Mutating a minibinder against a DUF5615 protein

The target is a DUF5615 domain-containing protein from Alphaproteobacteria. Its binding site comprises a short helix bearing aromatic side chains, the loop that follows and the face of a neighbouring helix, with arginines nearby.

Target sequence: MPKAATKLYLFLDNNVPDSIGRYLQRQGHSVQRQRFYIPADSPDPVVAMTALQARRILITQDKDFNSQRFQQDRFATLSRISLSGASVTLLPALKEHLALIEFKWSHGLQTKALRMIAFVKVGNVRFKA

The starting design is a helical minibinder of 63 residues: SFEEIVKFIRDYYGDEATEEEAKEAAEFHLSLSLDELKELFEPILKNPFWRTLYEMLMEEKAQ

Co-folded model of the target and the binder:
């Protein structure tokens, strides 16, 4: 088990099921849900800007955040956890990989990484620099 | 006031938002600069709830 569990500060876009937020809270992480900060149907740039201003990791299922606009300029330091797969698989996939995500985050802080981008699905997690 | 902003948020969301969630939302918005707040709300001001919240936030920050 990890000796230095790290607390994640997370911003969940509106498409991420509340059960994922509750799970992350039970694991000791700080969770903010989009709809209490900006409208549920906010454009992706507003969602990204809010997560940055809150200094939190964006959790999303929306592949539009993979586009270059969200990886450059003001968004260059945007960290995110991208979930994919059928809705019923999202929580199991996150449970399977959360410890590695926590480790990668902690390591990124120690090495002063620009950001963390994680792609999570059942049986697979990978990170992009 | 901060208390009025928290109450406005809670009245809108009812049981969906805890007192702590409403306080965190109010604190976040009040922590933004005026320019940041204007930029964030500009694309959403046509929604009556968010317009009223914006007006309350701007009034509070003007003090």
């Amino acid at each position: 088990m990890p000796k230095a569990a790290t607390k994640l500060y997370l911003f969940l876009d509106n498409n991420v099921p509340d059960s994922i937020g509750r799970y992350l809270q039970r694991q000791g992480h700080s969770v903010q849900r989009q709809r209490f900060y900006i409208p549920a149907d906010s454009p992706d740039p507003v969602v990204a800007m809010t997560a940055l201003q809150a200094r939190r990791i964006l959790i999303t299922q929306d592949k539009d955040f993979n586009s270059q606009r969200f990886q450059q300029d003001r968004f260059a330091t945007l960290s995110r956890i991208s979930l994919s797969g059928a809705s019923v698989t999202l929580l199991p996939a996150l449970k399977e990989h959360l410890a590695l995500i926590e480790f990668k985050w902690s390591h990124g802080l120690q090495t002063k990484a620009l950001r963390m981008i994680a792609f999570v699905k059942v049986g697979n997690v990978r990170f992009k620099a | 006031s901060f208390e009025e902003i928290v109450k406005f948020i809670r009245d809108y969301y009812g049981d969906e938002a805890t007192e702590e969630e409403a306080k965190e939302a109010a604190e976040f918005h009040l922590s933004l600069s005026l320019d940041e707040l204007k930029e964030l709300f500009e694309p959403i001001l046509k929604n009556p709830f968010w317009r009223t919240l914006y007006e309350m936030l701007m009034e509070e920050k003007a003090q």

Binder Tyr13, Ala17 and Glu21 gather around target Phe36, while binder Ala25, Phe28, His29 and Trp50 meet target Tyr37. The binder's third helix and the loop after it cover target Ile38, Pro39, Val46 and Met49. Each mutant is made from, and compared with, the best binder so far, called the working design. All structures and changes in binding are predictions rather than measurements.

Glu21Asp, in the second helix, is predicted to be tolerated. The shorter side chain still touches target Phe36 but loses the salt bridge to target Arg33, suggesting that this charge pair contributes little. With no clear gain, Glu21 stays.

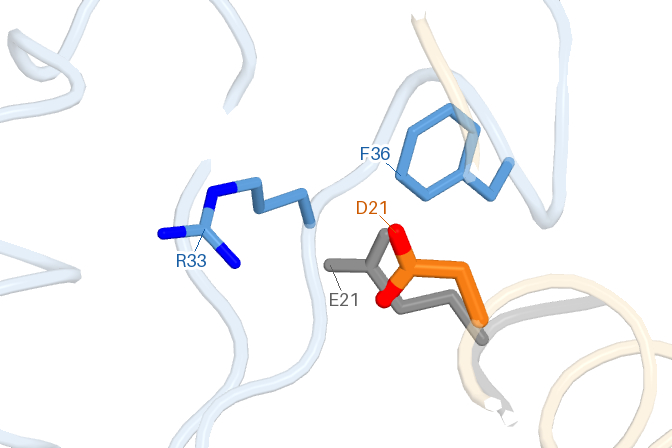
Glu21Asp beside target Arg33 and Phe36, with the old side chain gray, the new one orange and target residues blue. Only one of the repeated predictions is pictured each time, with dashes for its possible hydrogen bonds; the discussion ignores those that don't recur across predictions.

Tyr13Trp/Ala17Phe enlarges residues in the first helix and the following loop, and its predicted effect is negative. Tryptophan still lies against target Arg35 and Phe36 but lacks tyrosine's hydrogen bond to the Arg35 backbone. Binder Phe17 maintains contact with target Phe36, while binder Glu21 loses it. The missing bond may matter, but the two mutations cannot be judged separately.

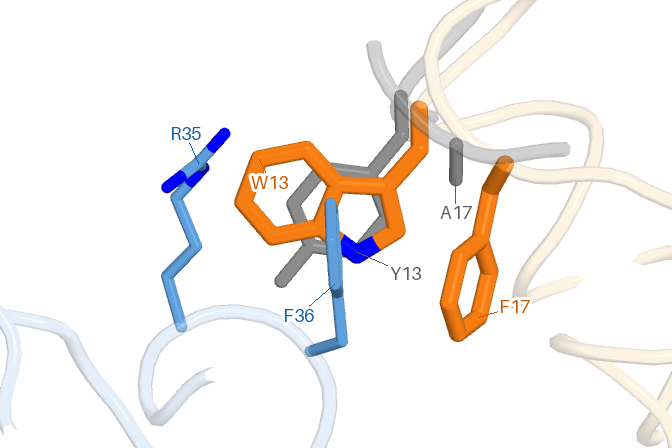
Tyr13Trp/Ala17Phe with target Arg35 and Phe36.

His29Ser, in the second helix, greatly reduces predicted binding. Histidine rests against target Tyr37 and hydrogen-bonds to its backbone. Serine is probably too short to do the same, although the mutant cannot be placed reliably on the target.

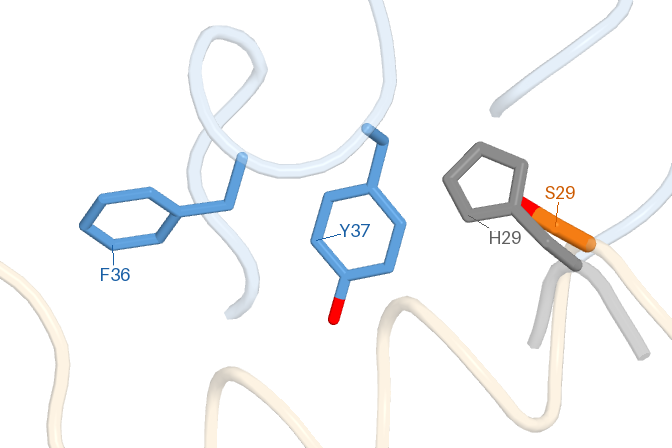
His29Ser with target Phe36 and Tyr37.

With Leu40Lys, in the third helix, predicted binding is essentially unchanged. Lysine keeps leucine's contact with target Ile38, gives up target Met49 and forms a hydrogen bond to the backbone of target Tyr37. Binder Glu24 also gains a salt bridge to target Arg56. Gains and losses appear to balance, and Leu40 is retained.

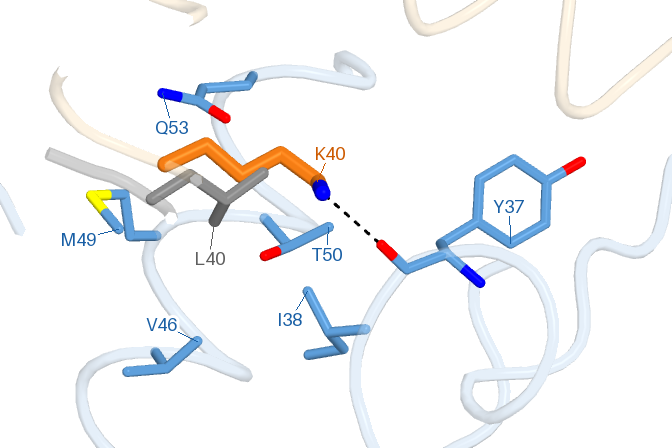
Leu40Lys with target Tyr37, Ile38, Val46, Met49, Thr50 and Gln53.

Trp50Phe, in the fourth helix, is predicted to be strongly advantageous. Both rings touch target Tyr37, Ile38 and Pro39, but binder Ile44 now also reaches target Ile38, and binder Asn47 meets target Pro39. The smaller ring may let the adjacent binder loop settle closer. This mutant becomes the working design.

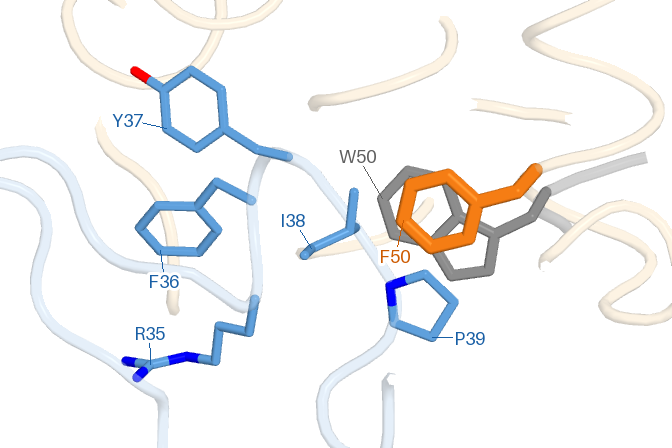
Trp50Phe with target Arg35, Phe36, Tyr37, Ile38 and Pro39.

His29Phe has a strongly negative predicted effect. Phenylalanine still touches target Tyr37 but has no polar group for the backbone hydrogen bond. Binder Phe28, Leu40 and Asn47 also lose contact with target Thr50, Ile38 and Pro39, respectively. An aromatic ring alone seems insufficient here.

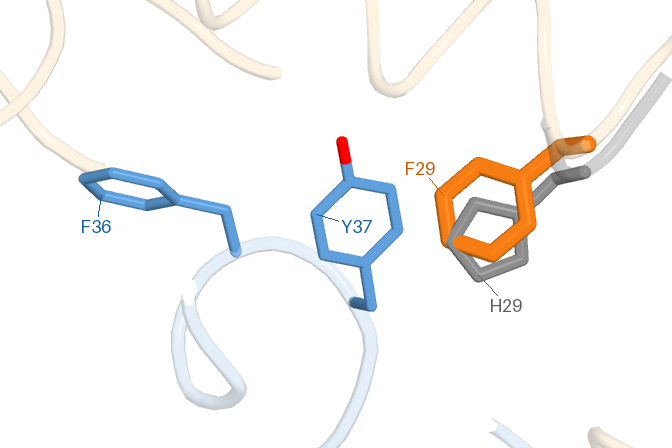
His29Phe with target Phe36 and Tyr37.

Glu16Ser, in the loop after the first helix, reduces predicted binding. Either side chain only grazes target Arg35 and Phe36, so direct contacts do not explain the result. Glutamate may offer a longer-range attraction to the nearby target arginines.

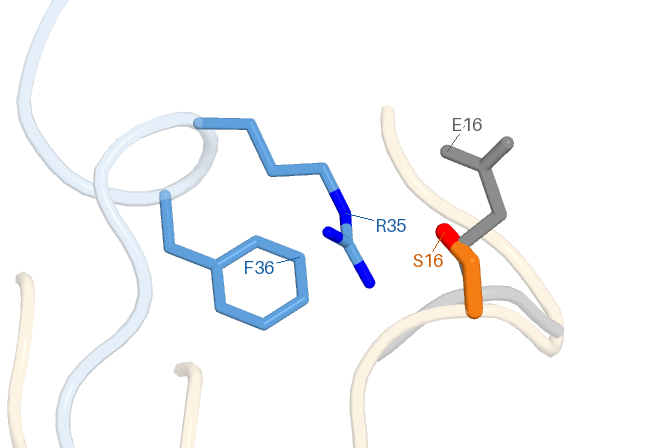
Glu16Ser with target Arg35 and Phe36.

Phe28Trp, in the second helix, is predicted to be very damaging. Like phenylalanine, tryptophan sits among target Tyr37, Thr50, Gln53 and Ala54, but binder Leu32 loses contact with target Gln53. The larger ring may disturb the fit around it.

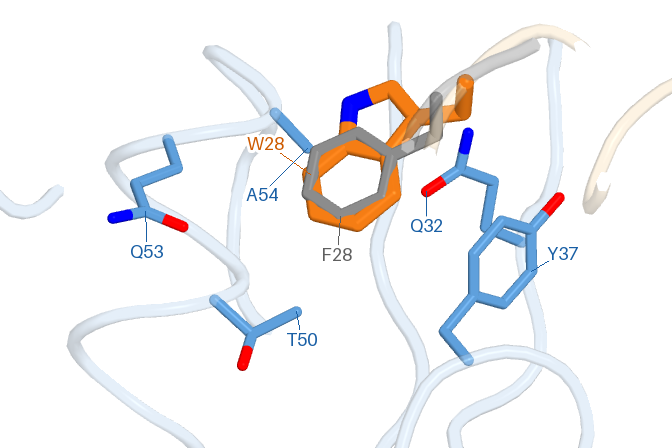
Phe28Trp with target Gln32, Tyr37, Thr50, Gln53 and Ala54.

For Ala25Lys, one helical turn earlier, predicted binding falls sharply. Alanine's methyl group lies against target Tyr37, where a long, charged side chain probably has little room. This remains an inference, since the mutant yields no trustworthy model of the complex.

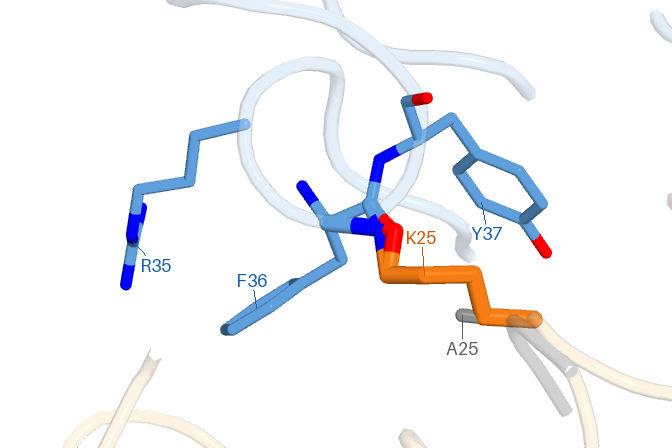
Ala25Lys with target Arg35, Phe36 and Tyr37.

The predicted effect of Phe50Arg is strongly negative, and the mutant's position on the target is uncertain. The ring that covers target Tyr37, Ile38 and Pro39 gives way to a flexible, positively charged chain, a likely mismatch for this largely nonpolar patch.

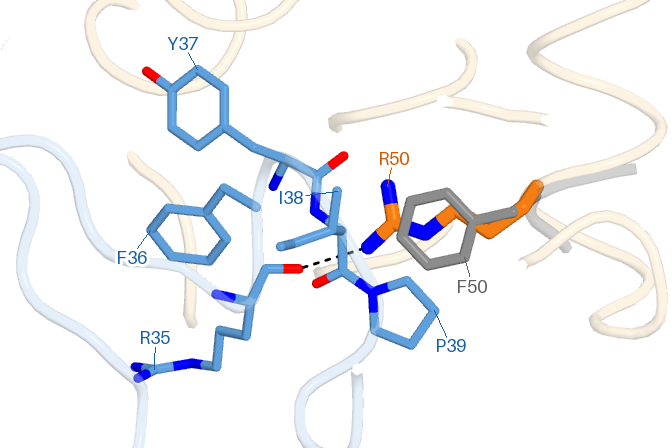
Phe50Arg with target Arg35, Phe36, Tyr37, Ile38 and Pro39.

Tyr13Trp/Phe50Tyr is predicted to be very damaging. Binder Trp13 again lacks the hydrogen bond to the backbone of target Arg35. Binder Tyr50 bonds to the backbone of target Arg35 and Ile38, while binder Asn47 loses contact with target Pro39. The new hydrogen bonds do not rescue the pair, and this mutant alone cannot assign the blame.

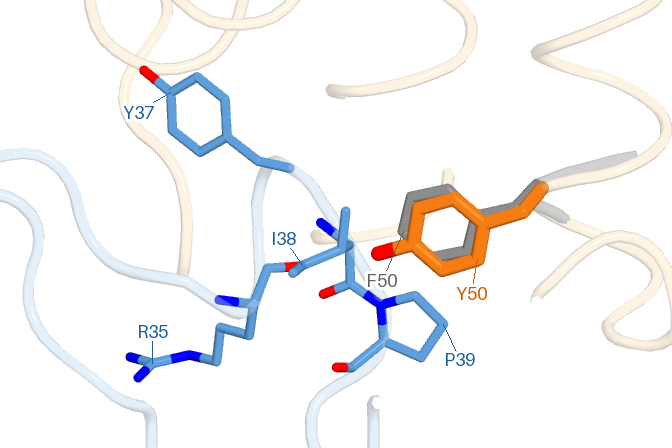
Phe50Tyr from the double mutant, with target Arg35, Tyr37, Ile38 and Pro39.

Phe50Tyr on its own greatly reduces predicted binding, so it could account for the previous result. Tyrosine keeps phenylalanine's ring contacts and adds a hydrogen bond to the backbone of target Ile38, but binder Asn47 again parts from target Pro39. Accommodating the hydroxyl and stripping it of water may cost more than the bond returns. The working design keeps Phe50.

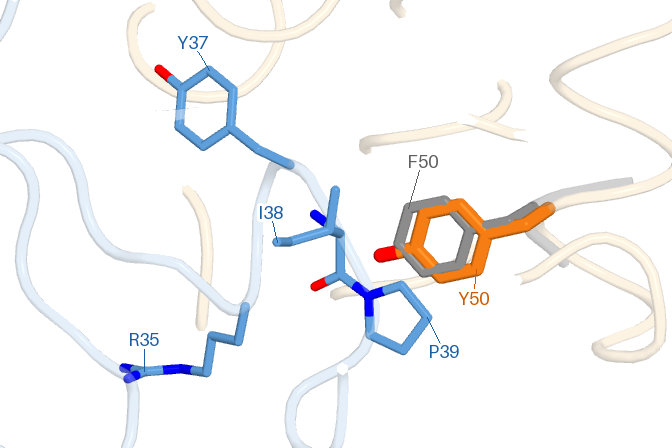
Phe50Tyr alone, with target Arg35, Tyr37, Ile38 and Pro39.

Tyr12His, in the first helix, improves predicted binding. Neither residue makes a lasting contact with the target, so the interface offers no direct explanation. His12 joins Phe50 in the working design.

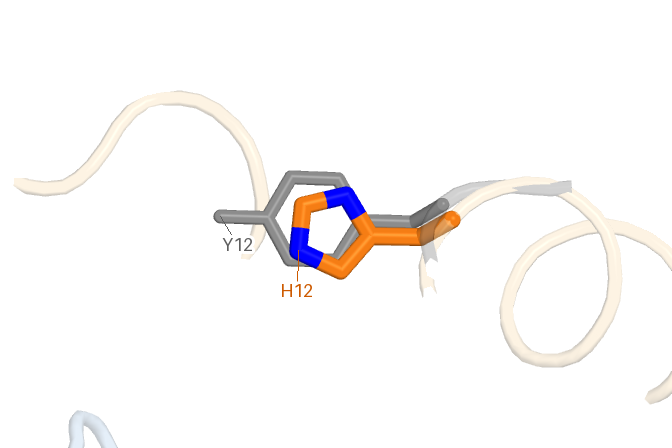
Tyr12His, with no target residue close enough to be drawn.

Tyr13His leaves predicted binding about the same. Histidine no longer leans against target Arg35 but preserves the hydrogen bond to its backbone and the contact with target Phe36, which binder Ala25 now also touches. Set beside the tryptophan mutants, this is consistent with a useful role for that bond, without proving it. Tyr13 stays.

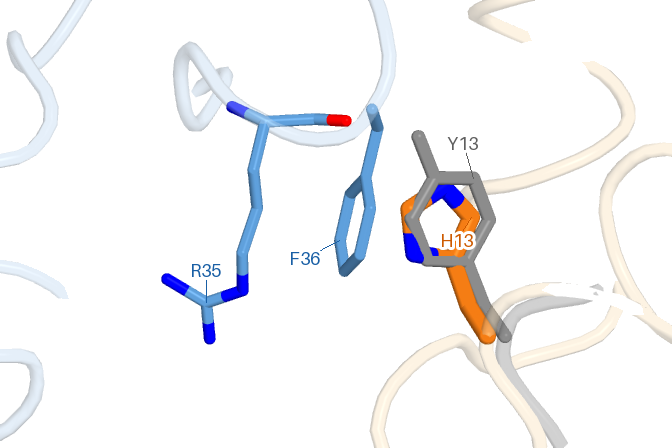
Tyr13His with target Arg35 and Phe36.

His29Met is predicted to be severely damaging. Methionine maintains contact with target Tyr37 but loses the hydrogen bond to its backbone. Small polar, aromatic and flexible nonpolar replacements have all fared badly, suggesting that histidine's combination of reach and hydrogen bonding suits this position.

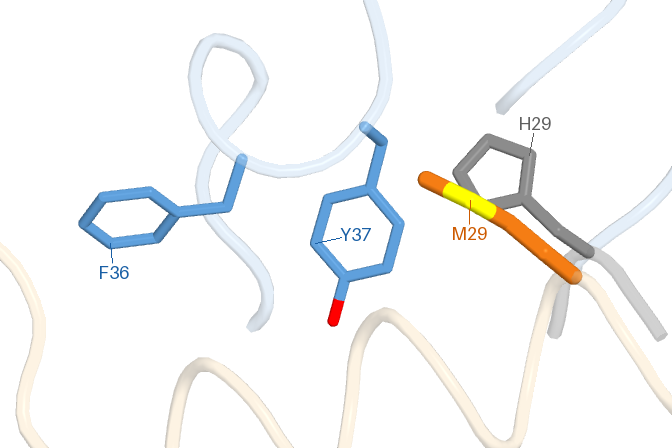
His29Met with target Phe36 and Tyr37.

For Ala17Ile/Ser31Gly, the predicted effect is positive. Binder Ile17 touches target Phe36, as alanine does, while binder Glu21 loses contact with that ring. Binder position 31, in the second helix, has no persistent target contact before or after. Isoleucine may cover the ring more fully, but neither mutation is tested alone, so neither can take the credit. Both enter the working design.

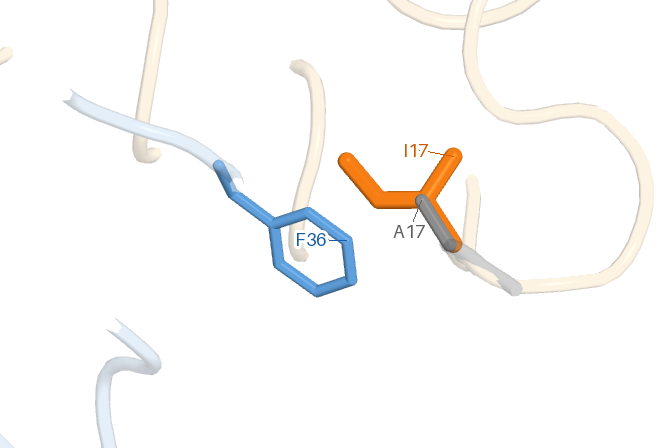
Ala17Ile from the double mutant, with target Phe36.

Phe8Tyr, in the first helix, has an approximately neutral predicted effect. Neither ring consistently touches the target, which may be why the added hydroxyl matters little. Phe8 is retained.

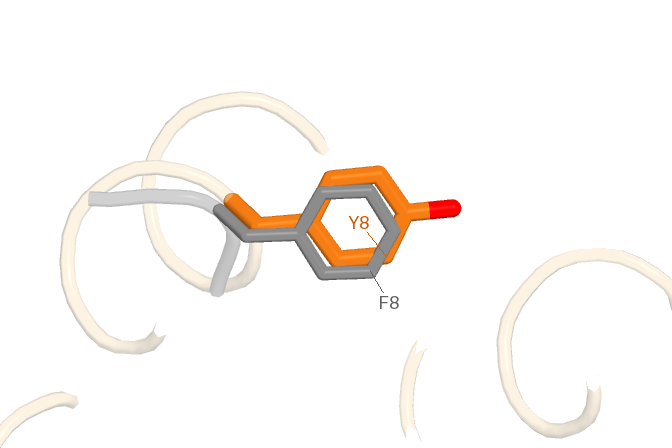
Phe8Tyr, with no target residue close enough to be drawn.

The best design overall carries Tyr12His/Ala17Ile/Ser31Gly/Trp50Phe. Its predicted binding is greatly improved over the start, and its interface is modelled with confidence.

Final sequence: SFEEIVKFIRDHYGDEITEEEAKEAAEFHLGLSLDELKELFEPILKNPFFRTLYEMLMEEKAQ

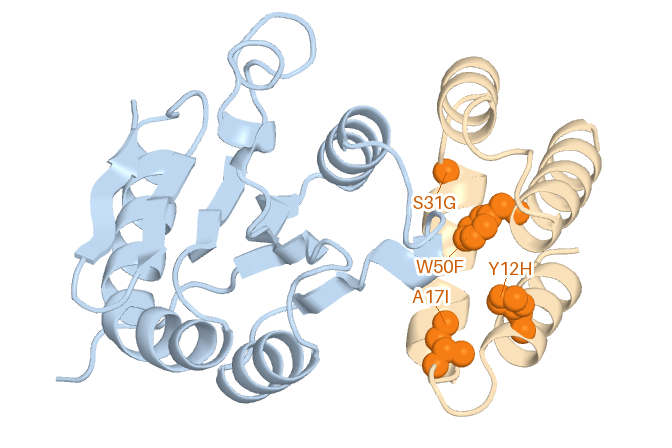
The final complex, with the target pale blue, the binder pale orange and side chains that differ from the start shown as orange spheres.

The predictions favor a binder that fits closely around the target stretch from Arg35 to Pro39. Its central residues are a small alanine at 25, phenylalanine at 28 and histidine at 29, all against target Tyr37, with the histidine also bonding to the backbone. Phenylalanine at binder position 50 covers target Tyr37, Ile38 and Pro39, supported by binder Ile44 and Asn47. Near target Phe36, binder position 13 accepts tyrosine or histidine, both hydrogen-bonding rings, and isoleucine at 17 is favored in combination with glycine at 31. Binder His12 and Glu16 are preferred despite little or no direct contact, while positions 21 and 40 tolerate aspartate and lysine, respectively.

In the binder, the predictions argue against a long, charged side chain at 25, a larger ring at 28, loss of histidine at 29, and extra bulk, charge or a hydroxyl at 50. They favor preserving the close fit at this site over adding a hydrogen bond that disturbs it.